Mutating a nanobody against an S4 domain protein

The target was an RNA-binding S4 domain-containing protein from Alphaproteobacteria: MRLDKWLFYSRFFNTRAKSSEACSSGNILVNKIKKYNSSYNVSINDIITLAKDQKVNIVKILKLPKNRISPKDTKLTYEQIK

The starting nanobody, numbered sequentially rather than by an antibody scheme, was: DVQLVESGGGLVQPGGSLRLSCAASGRSISDDVVGWFRQAPGKAREFVVAIWGSVPLGDAVSLEGRFTISRDNAKNTVYLQINSLRPEDTAVYYCASLEVVYTVDAFKPEDYDYWGQGTLVTVSS

Folding the sequences together gives this model.
Amino acid sequence: MRLDKWLFYSRFFNTRAKSSEACSSGNILVNKIKKYNSSYNVSINDIITLAKDQKVNIVKILKLPKNRISPKDTKLTYEQIK
Amino acid sequence: DVQLVESGGGLVQPGGSLRLSCAASGRSISDDVVGWFRQAPGKAREFVVAIWGSVPLGDAVSLEGRFTISRDNAKNTVYLQINSLRPEDTAVYYCASLEVVYTVDAFKPEDYDYWGQGTLVTVSS
Repeated sequence: MRLDKWLFYSRFFNTRAKSSEACSSGNILVNKIKKYNSSYNVSINDIITLAKDQKVNIVKILKLPKNRISPKDTKLTYEQIK
Repeated sequence: DVQLVESGGGLVQPGGSLRLSCAASGRSISDDVVGWFRQAPGKAREFVVAIWGSVPLGDAVSLEGRFTISRDNAKNTVYLQINSLRPEDTAVYYCASLEVVYTVDAFKPEDYDYWGQGTLVTVSS
């Protein structure tokens, strides 16, 4: 599944364009490596590092959603690593 | 493993500006969270602003956007631009760095691993 799609569907960004911009700006890590290409394919168990809510979040992908998920269900697609 | 040295403090008049620098040595801080904190006499240490990569992690609401963080990874240095200075901005300003191994809160000073010695900013009243 495309990285920018996963970020948008999981509601880390409000638009797919903003998800893609975060990638091209070097602000998204997949498995500790910056992924500038927003079309990079992510899989279940991939580790994403990104800034949100004044935090640097490290999350593990649990699901590859087929559609943008509801705000209340966002934590079903990832597990936050503490 | 990393040492932080702040500079650029001094005496300024109300409405003035300063640019503080936080120079790192020992290792690169380009992937760290770097935060600025300040401590006025008799007050608790207060979060000012932080950055990770090229992403500002926000600032304290009371600062009203007067403070801007930036970095120059080639110089291993983070900057704090302080504009429209007020007497209540008088404090010792500290930079701190935090290696991202877990999910971290940029505004919590207890989460930061390394601290500079601070630089004094005095705004005349």

All structures, and every judgment of whether a mutation raised, lowered or preserved binding, were computed rather than measured.

Round 1 made V100L and T103W in CDR3, and the variant was predicted to bind worse. Val100 had rested against the target's Val56, while Thr103 had hydrogen-bonded to the backbone of the target's Ile58 and Ile81. Larger side chains may have crowded this region, but no reliable bound structure emerged to confirm it. The starting sequence remained the working design.

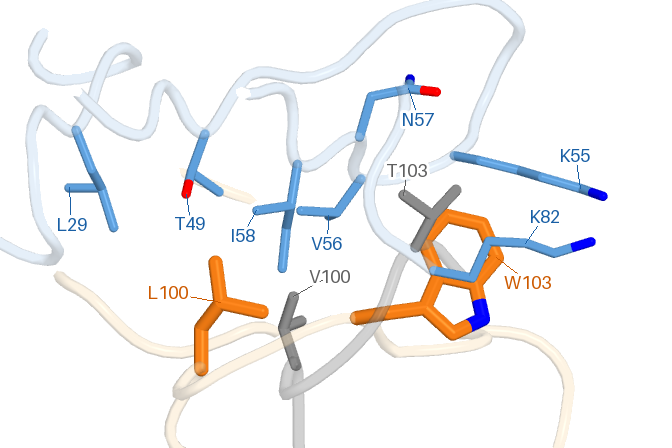
T103W and V100L near target Val56, Ile58 and Lys82, with old side chains gray, new ones orange and target residues blue. Only one of the repeated predictions is pictured each time, with dashes for its possible hydrogen bonds; the discussion ignores those that don't recur across predictions.

Round 2 combined D31T in CDR1 with V101L and T103E in CDR3, and the modelled association improved. Glu103 traded threonine's hydrogen bonds for salt bridges to the target's Lys55 and Lys82, plausibly a better match for these positive charges. Thr31 settled against target Leu29 and Lys34, where aspartate had only grazed the lysine, and position 101 stayed peripheral. All three mutations entered the working design.

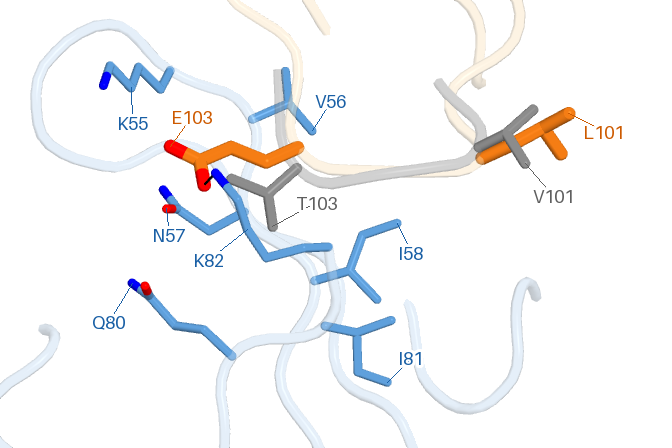
T103E and V101L with target Lys55, Ile58, Ile81 and Lys82.

Round 3 tested G53L in CDR2, a predicted improvement. Glycine had scarcely reached the target's Asn27, whereas leucine packed against both Asn27 and Leu29. Filling this space probably outweighed a few contacts lost elsewhere. Leu53 was kept.

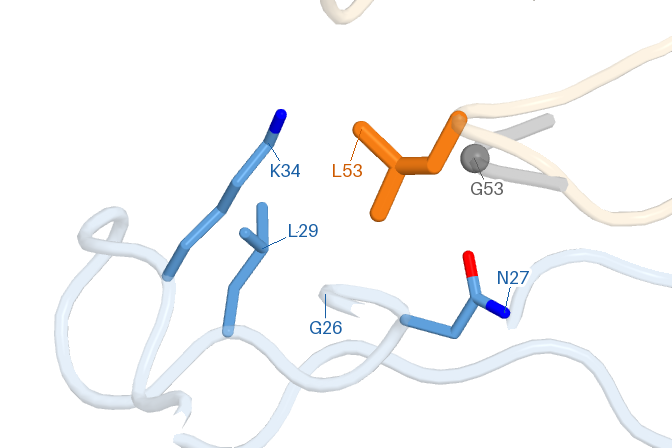
G53L with target Gly26, Asn27, Leu29 and Lys34.

Round 4 paired W52F in CDR2 with D105E in CDR3, and the variant was expected to bind better. Phenylalanine gave up tryptophan's contact with target Ala51 but still covered the largely nonpolar patch of Leu29, Thr49, Leu50 and Val56. The longer Glu105 lay against target Lys55, which aspartate by then only brushed, and Glu103 gained a backbone hydrogen bond with target Ile81. Either mutation could have been responsible, and both were kept.

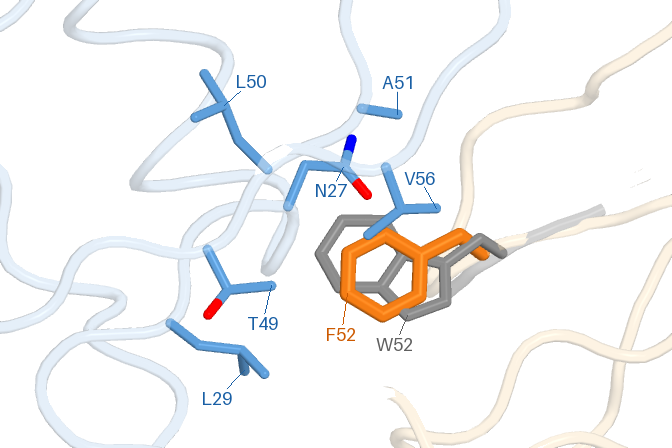
W52F with target Leu29, Thr49, Leu50, Ala51 and Val56.

Round 5 introduced S30Y, F52L and L101F, one in each CDR, and the predicted association deteriorated sharply. The variant removed the ring from the nonpolar patch and put bulky rings at two positions that had hardly met the target. With no dependable complex to inspect, the cause stayed unclear, and the variant was dropped.

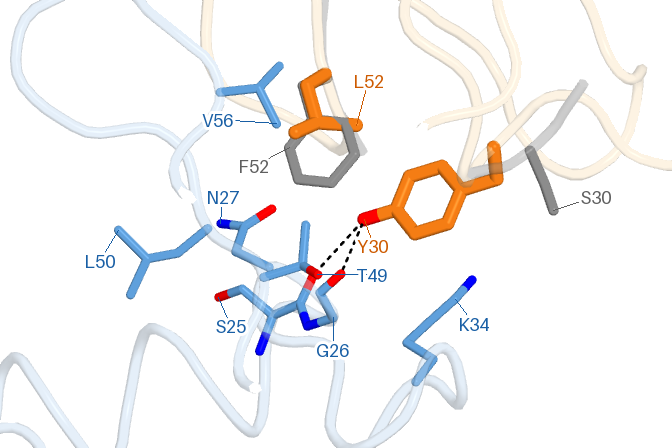
F52L and S30Y with target Lys34, Thr49, Leu50 and Val56.

Round 6 tried S30D and V100P, a computed improvement. Asp30 formed a salt bridge with the target's Lys34, which serine had only skimmed. Pro100 stayed against target Val56 while losing Ile58. The new charge pair may have helped, as may a stiffer CDR3, since proline restricts the backbone. Both mutations joined the working design.

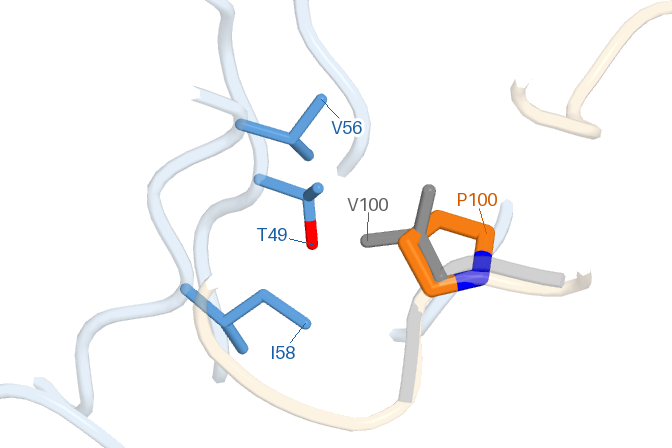
V100P with target Thr49, Val56 and Ile58.

Round 7 restored starting residues through T31D, F52W and E103T, and the variant was predicted to bind far worse. Thr103 recovered its hydrogen bonds but lost the salt bridge to target Lys55. Trp52 regained target Ala51, while the binder's positions 31 and 53 both lost target Leu29. The charge pair and Leu29 packing may have been worth more than what returned. The working design stood.

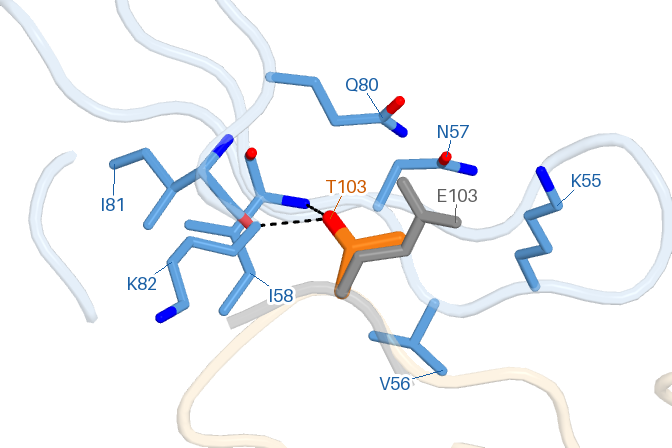
E103T with target Lys55, Asn57, Ile58, Gln80 and Ile81.

Round 8 applied L53N, L101G and V104I, and the modelled association weakened greatly. Asn53 hydrogen-bonded to the backbone of target Gly26 but no longer covered Leu29. Ile104 kept its backbone bond with target Val56 and added packing there, while Gly101 stayed marginal. Losing nonpolar contact, or loosening CDR3 with glycine, could explain the decline. None was kept.

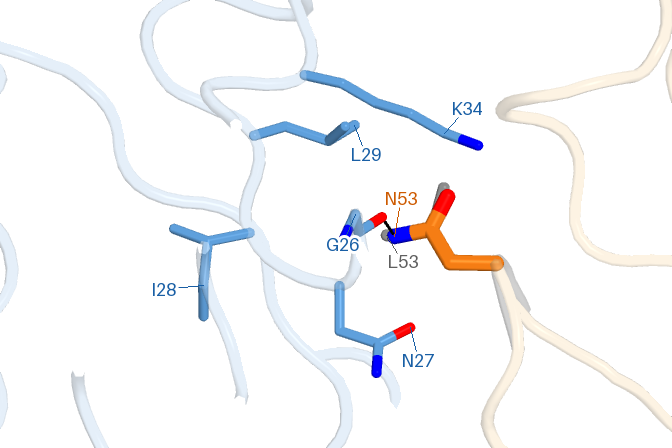
L53N with target Gly26, Asn27, Leu29 and Lys34.

Round 9 reverted to F52W, L53G and L101V, a predicted setback. Tryptophan reached target Asn27 and Ala51 again, but Gly53 surrendered leucine's packing on Asn27, Leu29 and Lys34. Val101 remained at the edge. The larger ring apparently could not replace its neighbor's side chain, and the variant was set aside.

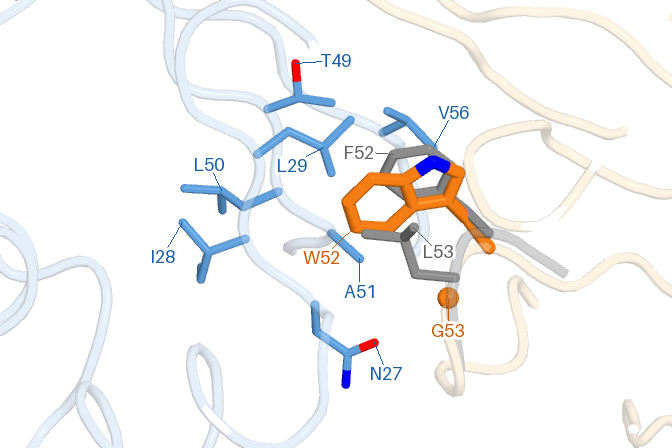
F52W and L53G with target Asn27, Leu29, Ala51 and Val56.

Round 10 combined F52L, V55I and Y102S, and the variant was expected to bind worse. Leu52 touched target Ala51 and Val56 but left Leu29, Thr49 and Leu50, suggesting that a flat ring covered the patch better. Ile55 kept valine's contacts with target Asn27 and Ala51, and Ser102 still met target Lys82 while adding Ile81. The working design was unchanged.

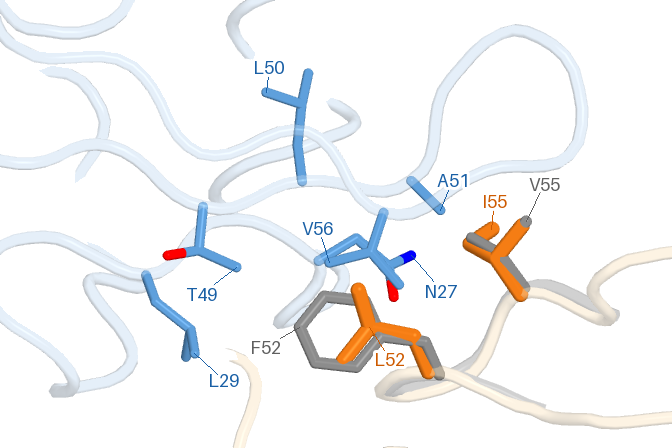
F52L and V55I with target Asn27, Leu29, Thr49, Ala51 and Val56.

Round 11 tested G58N in CDR2, and the predicted association held about steady. Both residues hydrogen-bonded to the target's Gln54 through their own backbone, which probably explains why the side chain mattered little. Gly58 stayed.

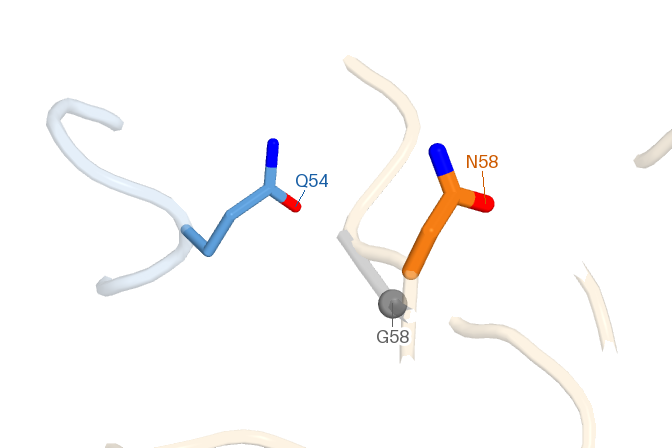
G58N with target Gln54.

Round 12 paired L53G with Y102L, a computed setback. Leu102 lay against target Lys82 as tyrosine had, but Gly53 again lost the packing around target Asn27 and Leu29. That loss was the likelier cause, and extra contact between Asp30 and target Lys34 did not offset it. Neither mutation was kept.

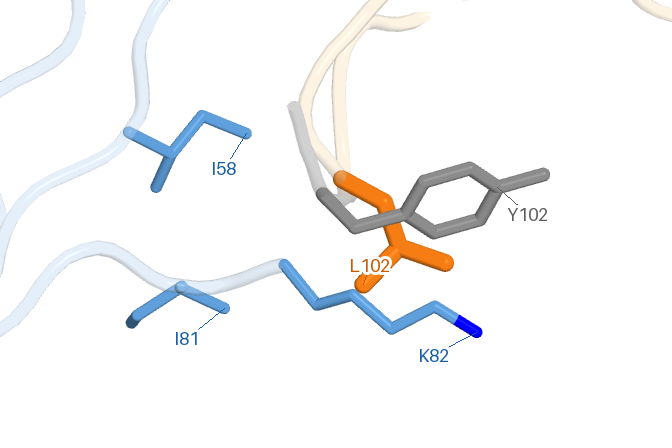
Y102L with target Ile58, Ile81 and Lys82.

Round 13 made S54N, L98V and F107G, and the variant was predicted to bind better. In CDR2, Asn54 kept its backbone hydrogen bond to target Asn27 and added a side-chain bond to the backbone of Ser25. Leu53 spread onto target Gly26 and Ile28, and Ala106 regained a backbone bond with target Gln54. CDR3 positions 98 and 107 had no stable target contact before or after, though they may have reshaped the loop. All three mutations entered the working design.

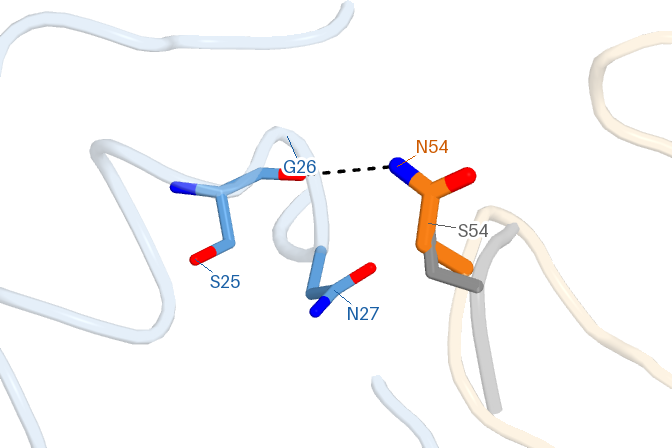
S54N with target Ser25, Gly26 and Asn27.

Round 14 introduced F52Q and E105Q, and the modelled association deteriorated severely. A polar amide replaced the ring on the nonpolar patch, and a negative charge beside target Lys55 disappeared. Either could have hurt, but the complex was too uncertain to show new contacts. Both were discarded.

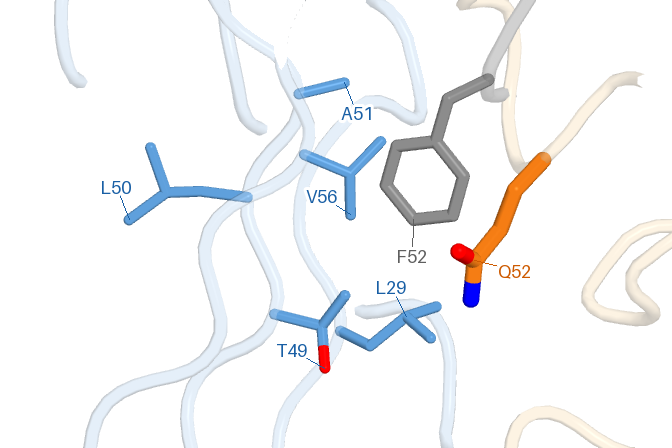
F52Q with target Leu29, Thr49, Leu50 and Val56.

Round 15 tried A106G in CDR3, a roughly neutral change in the predictions. Alanine's backbone hydrogen bond with target Gln54 gave way to glancing contact, suggesting that this bond contributed little. Ala106 stayed.

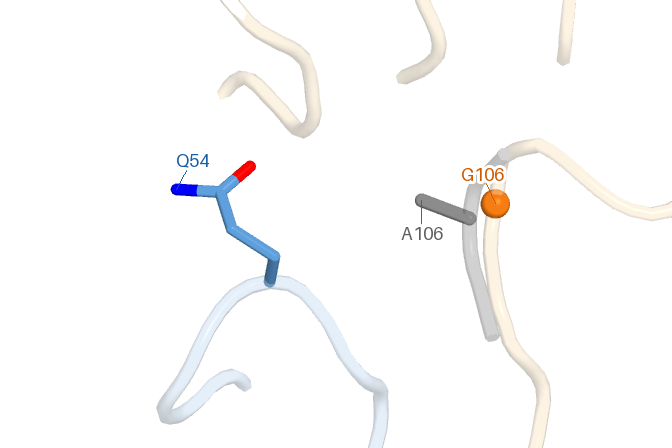
A106G with target Gln54.

Round 16 paired L57E in CDR2 with L101I, and the variant was expected to bind worse. Glu57 kept leucine's packing on target Gln54, hydrogen-bonded to its backbone and reached Ala51, while Ile101 remained peripheral. These contacts did not explain the decline, although moving a charge partly out of water can cost more than a hydrogen bond repays. The variant was dropped.

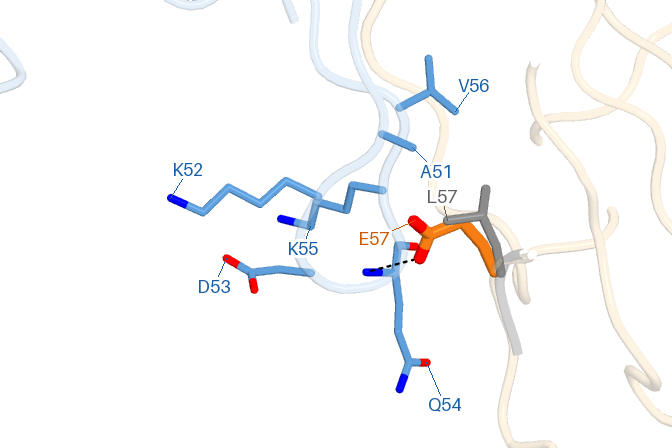
L57E with target Ala51, Asp53, Gln54 and Lys55.

Round 17 combined D30V, F52K and V104I, and the predicted association fell steeply. Valine could not keep Asp30's salt bridge to target Lys34, and lysine put a positive charge where Phe52 had covered nonpolar surface. Val104 had bonded to target Val56 through its backbone. No trustworthy complex emerged to separate these effects, and none of the mutations was kept.

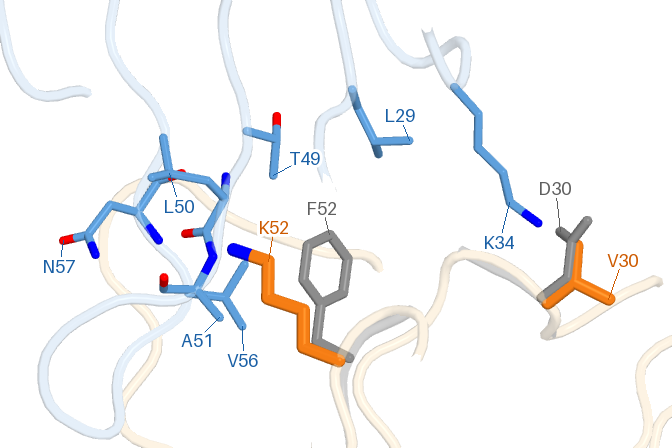
F52K and D30V, laid onto the earlier design's pose, with target Leu29, Lys34, Thr49 and Val56.

The best design overall came from round 13 and carried S30D, D31T, W52F, G53L, S54N, L98V, V100P, V101L, T103E, D105E and F107G. It had a confidently modelled interface and was predicted to bind far better than the start: DVQLVESGGGLVQPGGSLRLSCAASGRSIDTDVVGWFRQAPGKAREFVVAIFLNVPLGDAVSLEGRFTISRDNAKNTVYLQINSLRPEDTAVYYCASVEPLYEVEAGKPEDYDYWGQGTLVTVSS

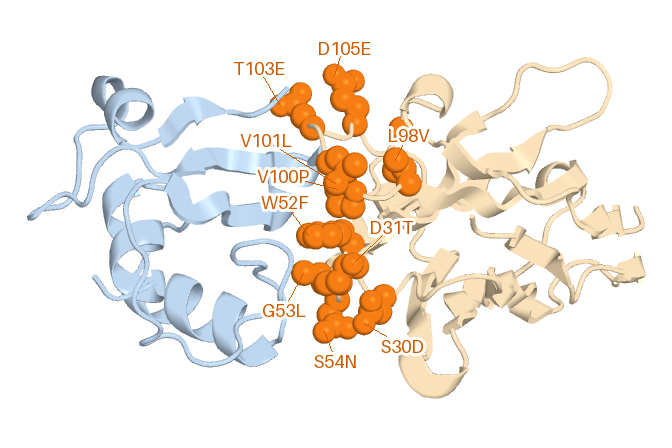
The final complex, with the target pale blue, the binder pale orange and side chains that differ from the start as orange spheres.

The predictions favored a binder that covered the target's nonpolar surface and met the surrounding lysines with acidic residues. Binder position 52 suited phenylalanine over target Leu29, Thr49, Leu50 and Val56, with Val33 and Pro100 also against Val56. Position 53 suited leucine over target Asn27 and Leu29, the only gain traced to a single mutation. Asp30 faced target Lys34, Glu103 met Lys55 and Lys82, and Glu105 lay along Lys55. Hydrogen bonds tied Asn54 to target Ser25 and Asn27, and the backbone of binder residues 103 and 104 to target Ile81 and Val56. Positions 58 and 106 tolerated the substitutions tried.

The predictions disfavored variants with leucine, glutamine or lysine at 52, glycine or asparagine at 53, glutamate at 57, or tryptophan at 103, as well as those that removed an acidic residue facing a lysine. Each of these changes came with other mutations, so their individual costs remained inferences.